# Tuning a minibinder against a DUF1294 protein

The target is a DUF1294 domain-containing protein from Bacillales. Its binding site is mostly helical and rich in aliphatic and aromatic side chains, with a few charged residues among them.

Target sequence: MEWYMAIVNAVSFLIMGLDKQKARKGKWRIAERTIWLFAFAGGAIGAAIGMYGFHHKTRHRLFRYGLPLLAIFDMLIYVILYQ

Starting minibinder, 94 residues: DEEEEEEEEEIEELRVEAAKLLAKLLKKTKNPKTARLAKLLVDLAFFIEKVIKATAKDEEEERLALFILRELYRKAIPVLKVLLKREEAEEESQ

Predicted complex (target, then binder):
Amino acid sequence: MEWYMAIVNAVSFLIMGLDKQKARKGKWRIAERTIWLFAFAGGAIGAAIGMYGFHHKTRHRLFRYGLPLLAIFDMLIYVILYQ
Amino acid sequence: DEEEEEEEEEIEELRVEAAKLLAKLLKKTKNPKTARLAKLLVDLAFFIEKVIKATAKDEEEERLALFILRELYRKAIPVLKVLLKREEAEEESQ
């Protein structure tokens, strides 16, 4: 479990960095749905940290407001399941 | 369009299922902590739905929003079922 959570959050974080780098170079972009899929798989915290840390998609309203809320949602689920 | 209408209907069904599971759990549970956490989960899901719907402005964002909302409830429902199963198992052992 801990390895899965560490890996999925690390991947979600890196995807944000990669997408920003590709956006800066005008290359193809990682699909927004793919970013959300990793967030729902348990990587919402990593994705949120990456969004703010890379200053990527912080002006995109769905990400700006939705991704931090999903991270909180995941934390609540974790508390519920491991209590 | 028919695809969006079908997705919205699926989300409504999932939302209703989540609400029904919460209601059943609140009736069965004698643990105030379980009731509080379950209610928080569902209330947060409803809040996230409101925020996502208010945020999506164009057709592309609306399709992404529908995807997000479907997965949100698909994630919430198993958690509520786990809590309900815990309460039912406790009831049977008494």
């Amino acid at each position: 479990m801990e390895w899965y959570m560490a890996i999925v959050n690390a991947v979600s974080f890196l995807i944000m960095g990669l997408d920003k780098q590709k956006a800066r170079k005008g290359k193809w972009r990682i699909a927004e749905r793919t970013i959300w899929l990793f967030a729902f798989a348990g990587g919402a915290i990593g994705a949120a940290i990456g969004m703010y840390g890379f200053h990527h998609k912080t002006r995109h309203r769905l990400f700006r407001y939705g991704l931090p809320l999903l991270a909180i949602f995941d934390m609540l689920i974790y508390v519920i399941l491991y209590q | 369009d028919e695809e969006e209408e079908e997705e919205e209907e699926e989300i409504e069904e999932l939302r209703v299922e989540a609400a029904k599971l919460l209601a059943k759990l609140l009736k069965k549970t004698k643990n105030p902590k379980t009731a509080r956490l379950a209610k928080l989960l569902v209330d947060l899901a409803f809040f996230i739905e409101k925020v996502i719907k208010a945020t999506a402005k164009d057709e592309e964002e609306e399709r992404l929003a529908l995807f997000i909302l479907r997965e949100l409830y698909r994630k919430a429902i198993p958690v509520l079922k786990v809590l309900l199963k815990r309460e039912e198992a406790e009831e049977e052992s008494q």

The binder meets this surface with its second and third helices. All structures and binding outcomes here come from computation, not experiment. Each mutant is built on the best design so far, the reference, and its substitutions are carried forward only if it improves on that design.

## 1. T55S

Binder T55, in helix 2, rests against target R61 and L62. The predicted binding call for T55S is a gain, so it joins the reference. Serine keeps both contacts, and binder K57 no longer sits close to the like-charged target R61. Less repulsion might help, though the evidence is thin.

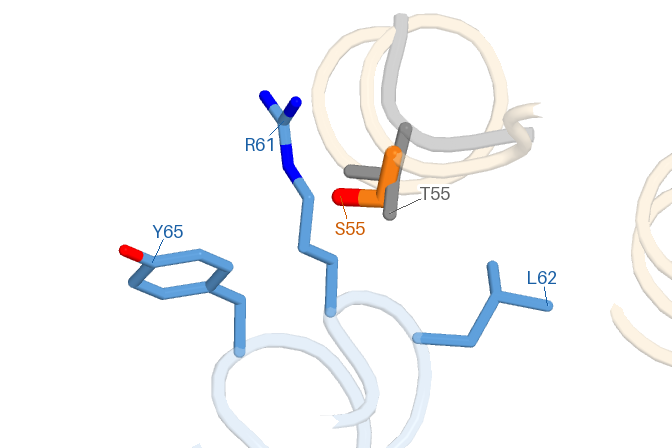
T55S beside target R61, L62 and Y65, with the old side chain gray, the new one orange and target residues blue. Dashes in these pictures mark polar contacts in a single prediction; only those that persist from model to model count as bonds in the text.

## 2. L41N

Binder L41, in helix 2, touches target F73, L76, I77 and I80. With L41N, predicted binding comes out about equal to the reference. Asparagine retains only F73, which binder A76 now also meets. The contacts don't explain why a polar residue costs so little on this greasy patch.

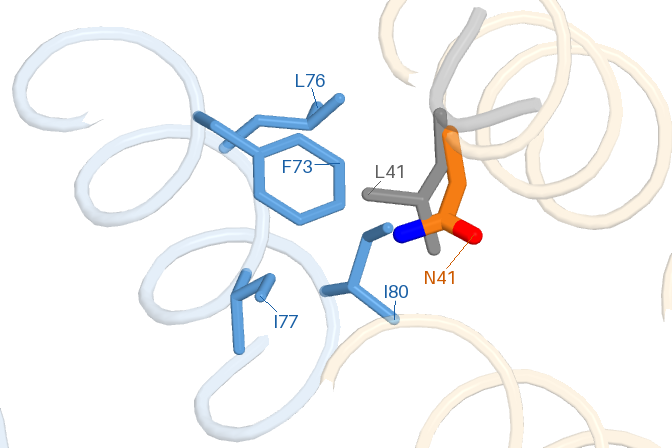
L41N with target F73, L76, I77 and I80.

## 3. K75T

Binder K75, in helix 3, forms a salt bridge with target D74, hydrogen-bonds to the F40 backbone and touches I77. In simulations of the complex, K75T binds about as favorably as the reference. Threonine trades all of that for contact with target F73, suggesting that the polar interactions are dispensable.

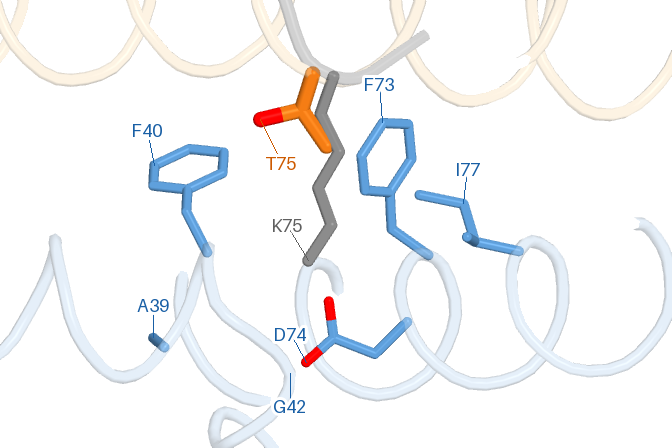
K75T with target A39, F40, G42, F73, D74 and I77.

## 4. F47Y

Binder F47, in helix 2, lies against target L69. The computed call for F47Y is no change in binding. Tyrosine makes the same contact, and its hydroxyl apparently finds no partner.

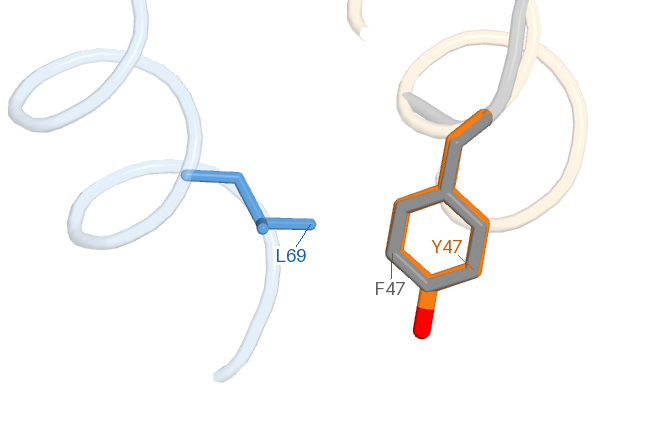
F47Y beside target L69.

## 5. L83K

Binder L83, in helix 3, contacts target I80. With L83K, modelled binding comes out level with the reference. Lysine still reaches I80, probably through its aliphatic stem. Binder T34 gains a hydrogen bond to target Q83 while binder R86 loses one to the I80 backbone, possibly an even trade.

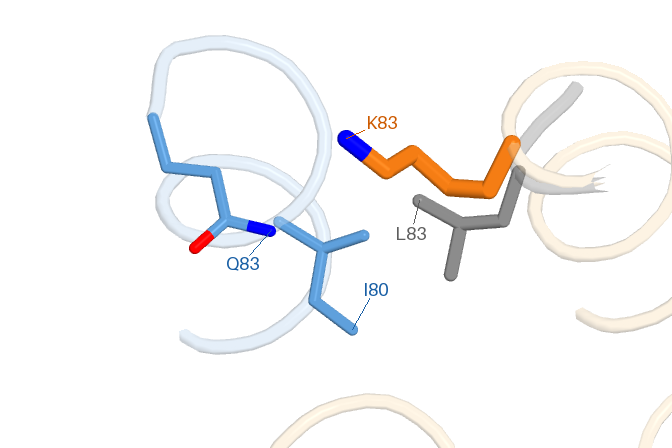
L83K with target I80 and Q83.

## 6. L64F and F67L

In helix 3, binder L64 touches target R33, W36 and L62, while binder F67 touches target R33 and L37. The double mutant is predicted to bind far less favorably than the reference. F64 keeps leucine's partners, but L67 makes no lasting contact, and binder L72 loses target F40. Either extra bulk at 64 or shorter reach at 67 could be responsible.

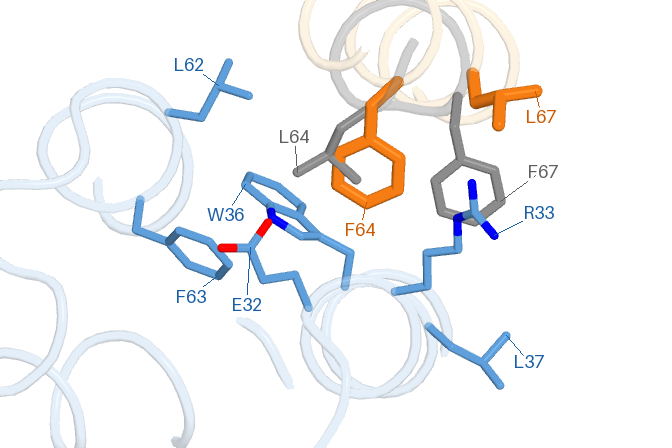
L64F and F67L with target E32, R33, W36, L37, L62 and F63.

## 7. F67M and A76V

Binder F67 sits on target R33 and L37, and binder A76, further along helix 3, only grazes target F73. The predicted call for F67M with A76V is no change. Methionine keeps both partners and adds target W36, while valine settles against F73. A flexible hydrophobic chain seems able to replace the ring, at least alongside A76V.

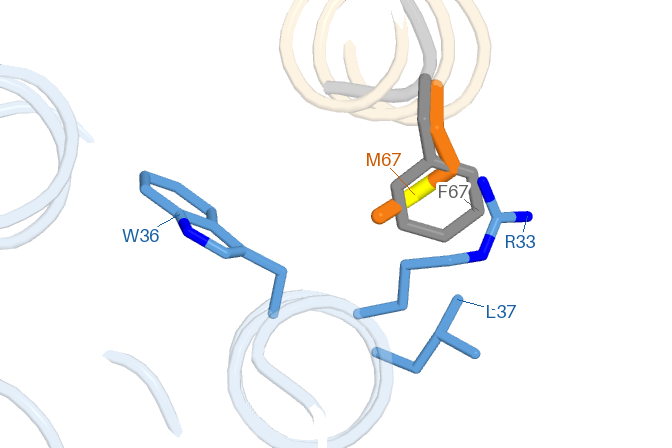
F67M with target R33, W36 and L37.

## 8. E71F

Binder E71, in helix 3, leans on target F40. With E71F, predicted binding comes out weaker than for the reference. The ring touches target L37 and F40, but binder L72 loses its F40 contact. The added bulk may disturb its neighbor's packing.

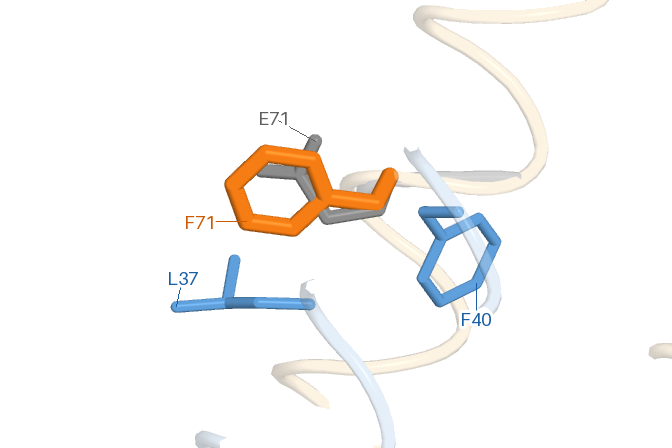
E71F with target L37 and F40.

## 9. A54L

Binder A54, in helix 2, just brushes target R61. The simulated A54L mutant binds about as favorably as the reference. Leucine makes no firmer contact, so its extra carbons probably go unused.

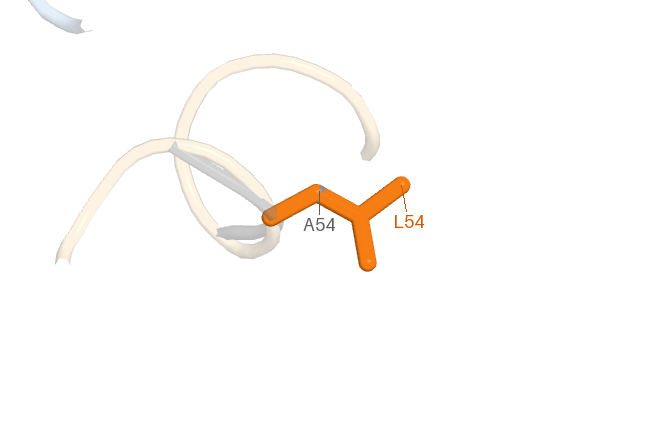
A54L, with no target residue near enough to draw.

## 10. E2P

Binder E2, at the start of helix 1, has no persistent contact with the target. The computed binding call for E2P is a gain, and it is carried forward. Proline doesn't engage the target either, so contacts can't explain this. Proline often suits a helix's first turn, but that explanation is a guess.

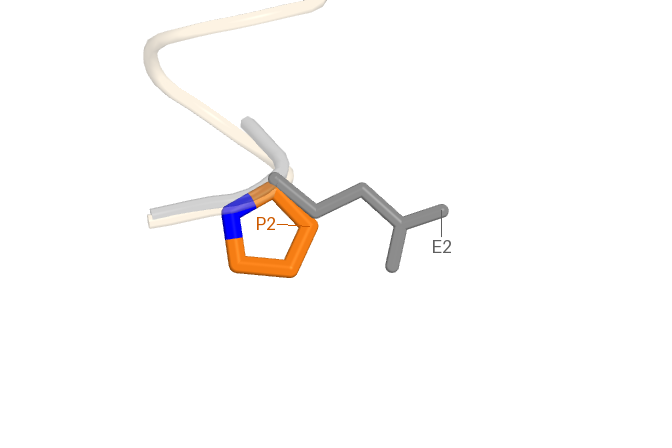
E2P, with no target residue within drawing distance.

## 11. L40A

Binder L40, in helix 2, contacts target L76. With L40A, modelled binding roughly matches the reference. Alanine hardly reaches L76, which suggests that this contact contributes little.

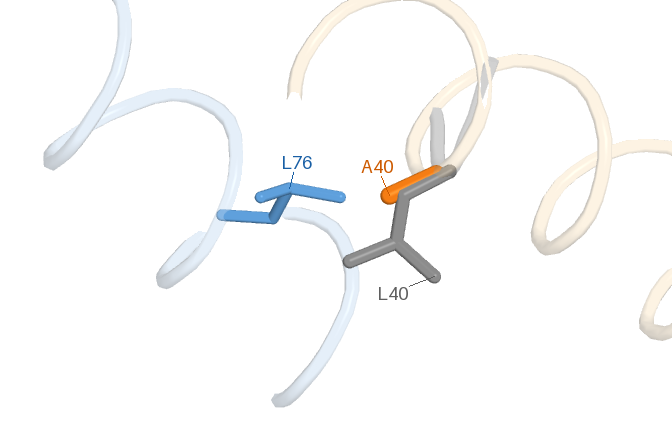
L40A beside target L76.

## 12. L40M

The same binder leucine, resting on target L76, now becomes methionine. In simulations, L40M binds about as well as the reference. The contact survives, and taken with alanine, this points to a position fairly indifferent to size.

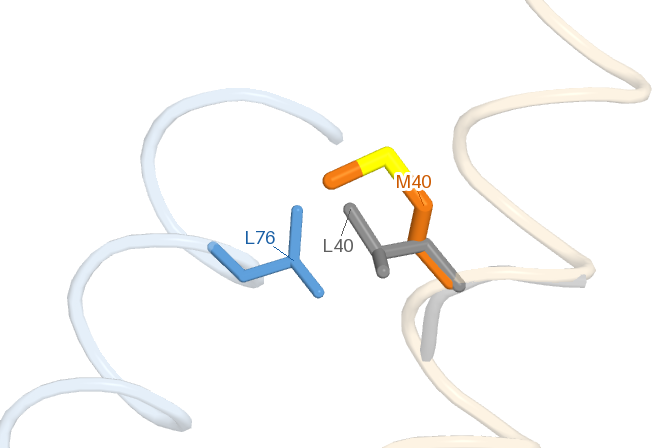
L40M beside target L76.

## 13. I52F

Binder I52, in helix 2, sits against target L62. The predicted call for I52F is a large loss. Phenylalanine reaches target W36, L62 and G66, but binder A45, E61 and L72 lose target F73, L62 and F40, respectively. The ring probably props the surfaces apart, gaining local contacts at the expense of the wider fit.

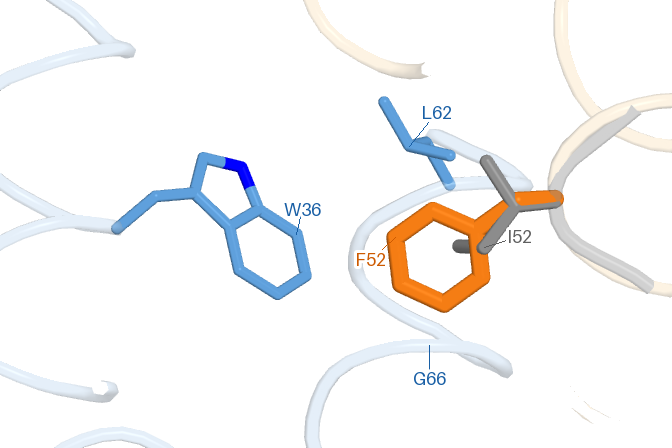
I52F with target W36, L62 and G66.

## 14. L44V

Binder L44, in helix 2, touches target I72 and F73. With L44V, computed binding comes out about the same as the reference. The shorter valine holds F73 and gives up I72, so I72 looks like a minor partner.

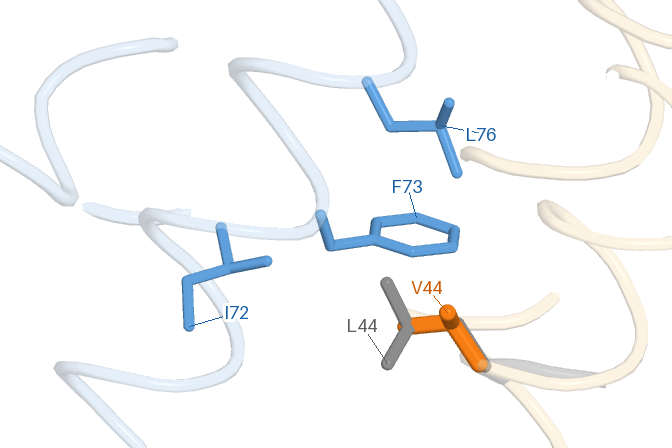
L44V with target I72, F73 and L76.

## 15. L64T

Binder L64 nestles among target E32, R33, W36 and L62. In simulations of the complex, L64T is predicted to bind less favorably than the reference. Threonine keeps only L62, although binder F67 picks up W36. The new side chain is probably too short and polar to fill leucine's space.

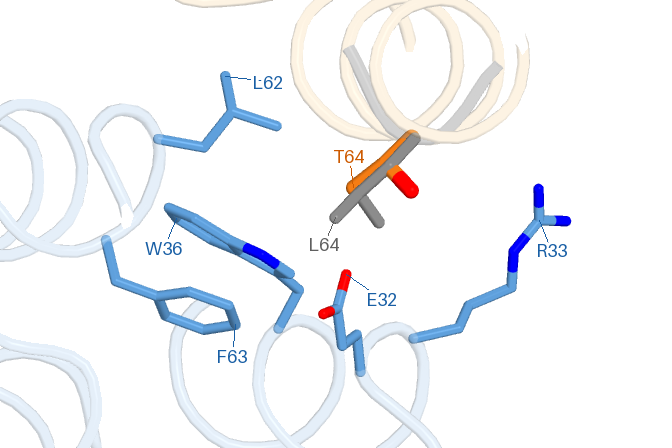
L64T with target E32, R33, W36, L62 and F63.

## 16. L64K

Lysine now replaces binder L64 amid the same target E32, R33, W36 and L62. The modelled binding call for L64K is a large loss. Lysine forms a salt bridge with E32 and touches L62 but loses R33 and W36, and binder L72 comes off target F40. The charge pair apparently cannot repay the lost hydrophobic packing.

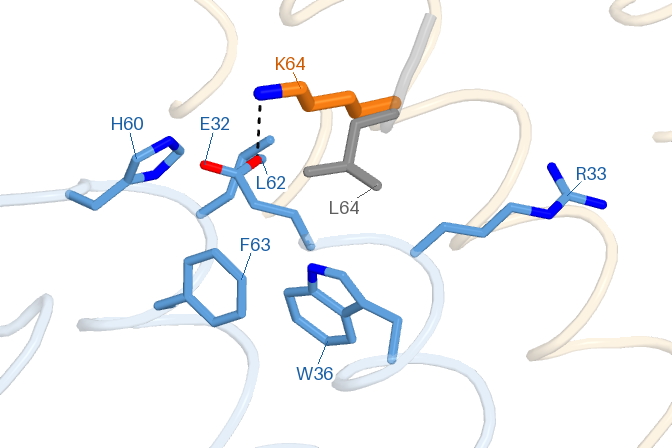
L64K with target E32, R33, W36, H60, L62 and F63.

## 17. L37R and L72W

Binder L37, in helix 2, touches target V79 and I80, and binder L72, in helix 3, touches target F40 and F73. With L37R and L72W, predicted binding comes out stronger than for the reference, and both are kept.

Arginine holds the same partners, while tryptophan adds target L69 and L70. Binder A65 and I68 gain target L62, though some helix 2 contacts drop away. The broad indole spanning a hydrophobic patch is the likelier cause, but neither substitution is tested alone.

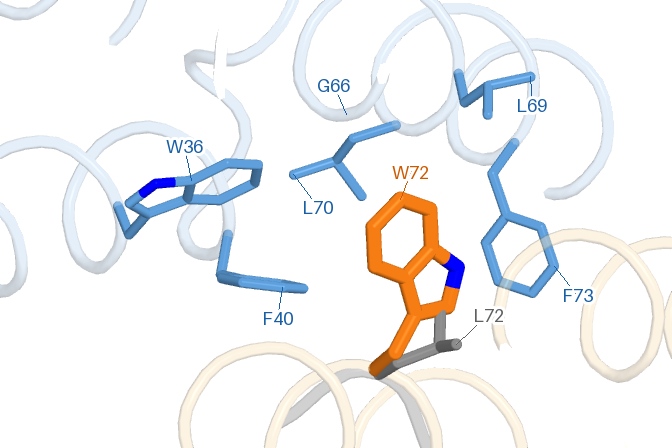
L72W with target W36, F40, G66, L69, L70 and F73.

## 18. E61D

Binder E61, early in helix 3, touches target H60. In simulations, E61D binds about as favorably as the reference. Aspartate keeps the charge and contacts target L62 instead, apparently an even exchange.

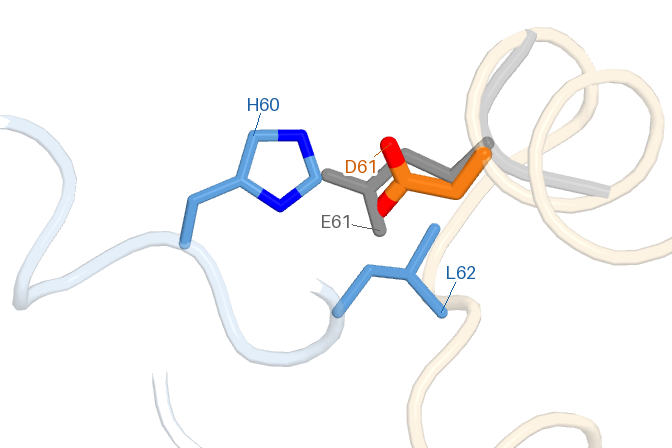
E61D with target H60 and L62.

## What this target wants

The best design carries E2P, L37R, T55S and L72W. It is predicted to bind far better than the start, with a confidently modelled interface.

Final sequence: DPEEEEEEEEIEELRVEAAKLLAKLLKKTKNPKTARRAKLLVDLAFFIEKVIKASAKDEEEERLALFILREWYRKAIPVLKVLLKREEAEEESQ

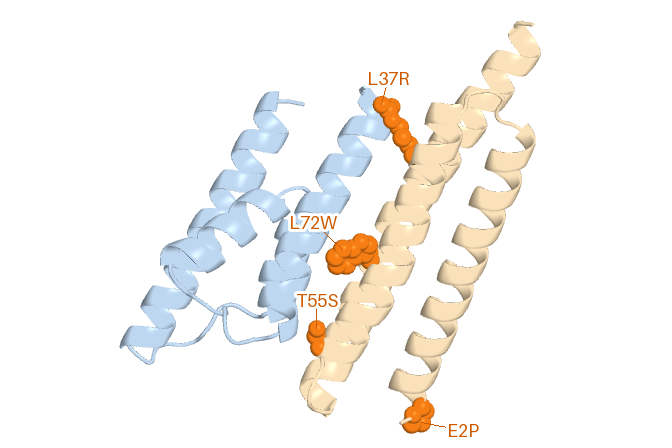
The final complex, with the target pale blue, the binder pale orange and the substituted side chains as orange spheres.

The predictions favor a closely fitted hydrophobic face over target W36, F40, L62, L69 and F73. On the binder, that means isoleucine at 52, leucine at 64 and tryptophan at 72, the last tested only alongside R37. Binder I48 and I68 also line this face but are never varied. Position 67 appears to want a hydrophobic side chain that reaches target R33 and L37. Serine at 55 and proline at 2 are favored for less clear reasons.

Binder positions 40, 41, 44, 47, 54, 61, 75 and 83 each tolerate the substitutions tried, even when a salt bridge is lost.

The predictions argue against phenylalanine at 52 or 71 and against short polar or charged residues at 64. Most of the mutants with weaker predicted binding also separate binder position 72 from target F40, so check what a new contact costs elsewhere before counting on it.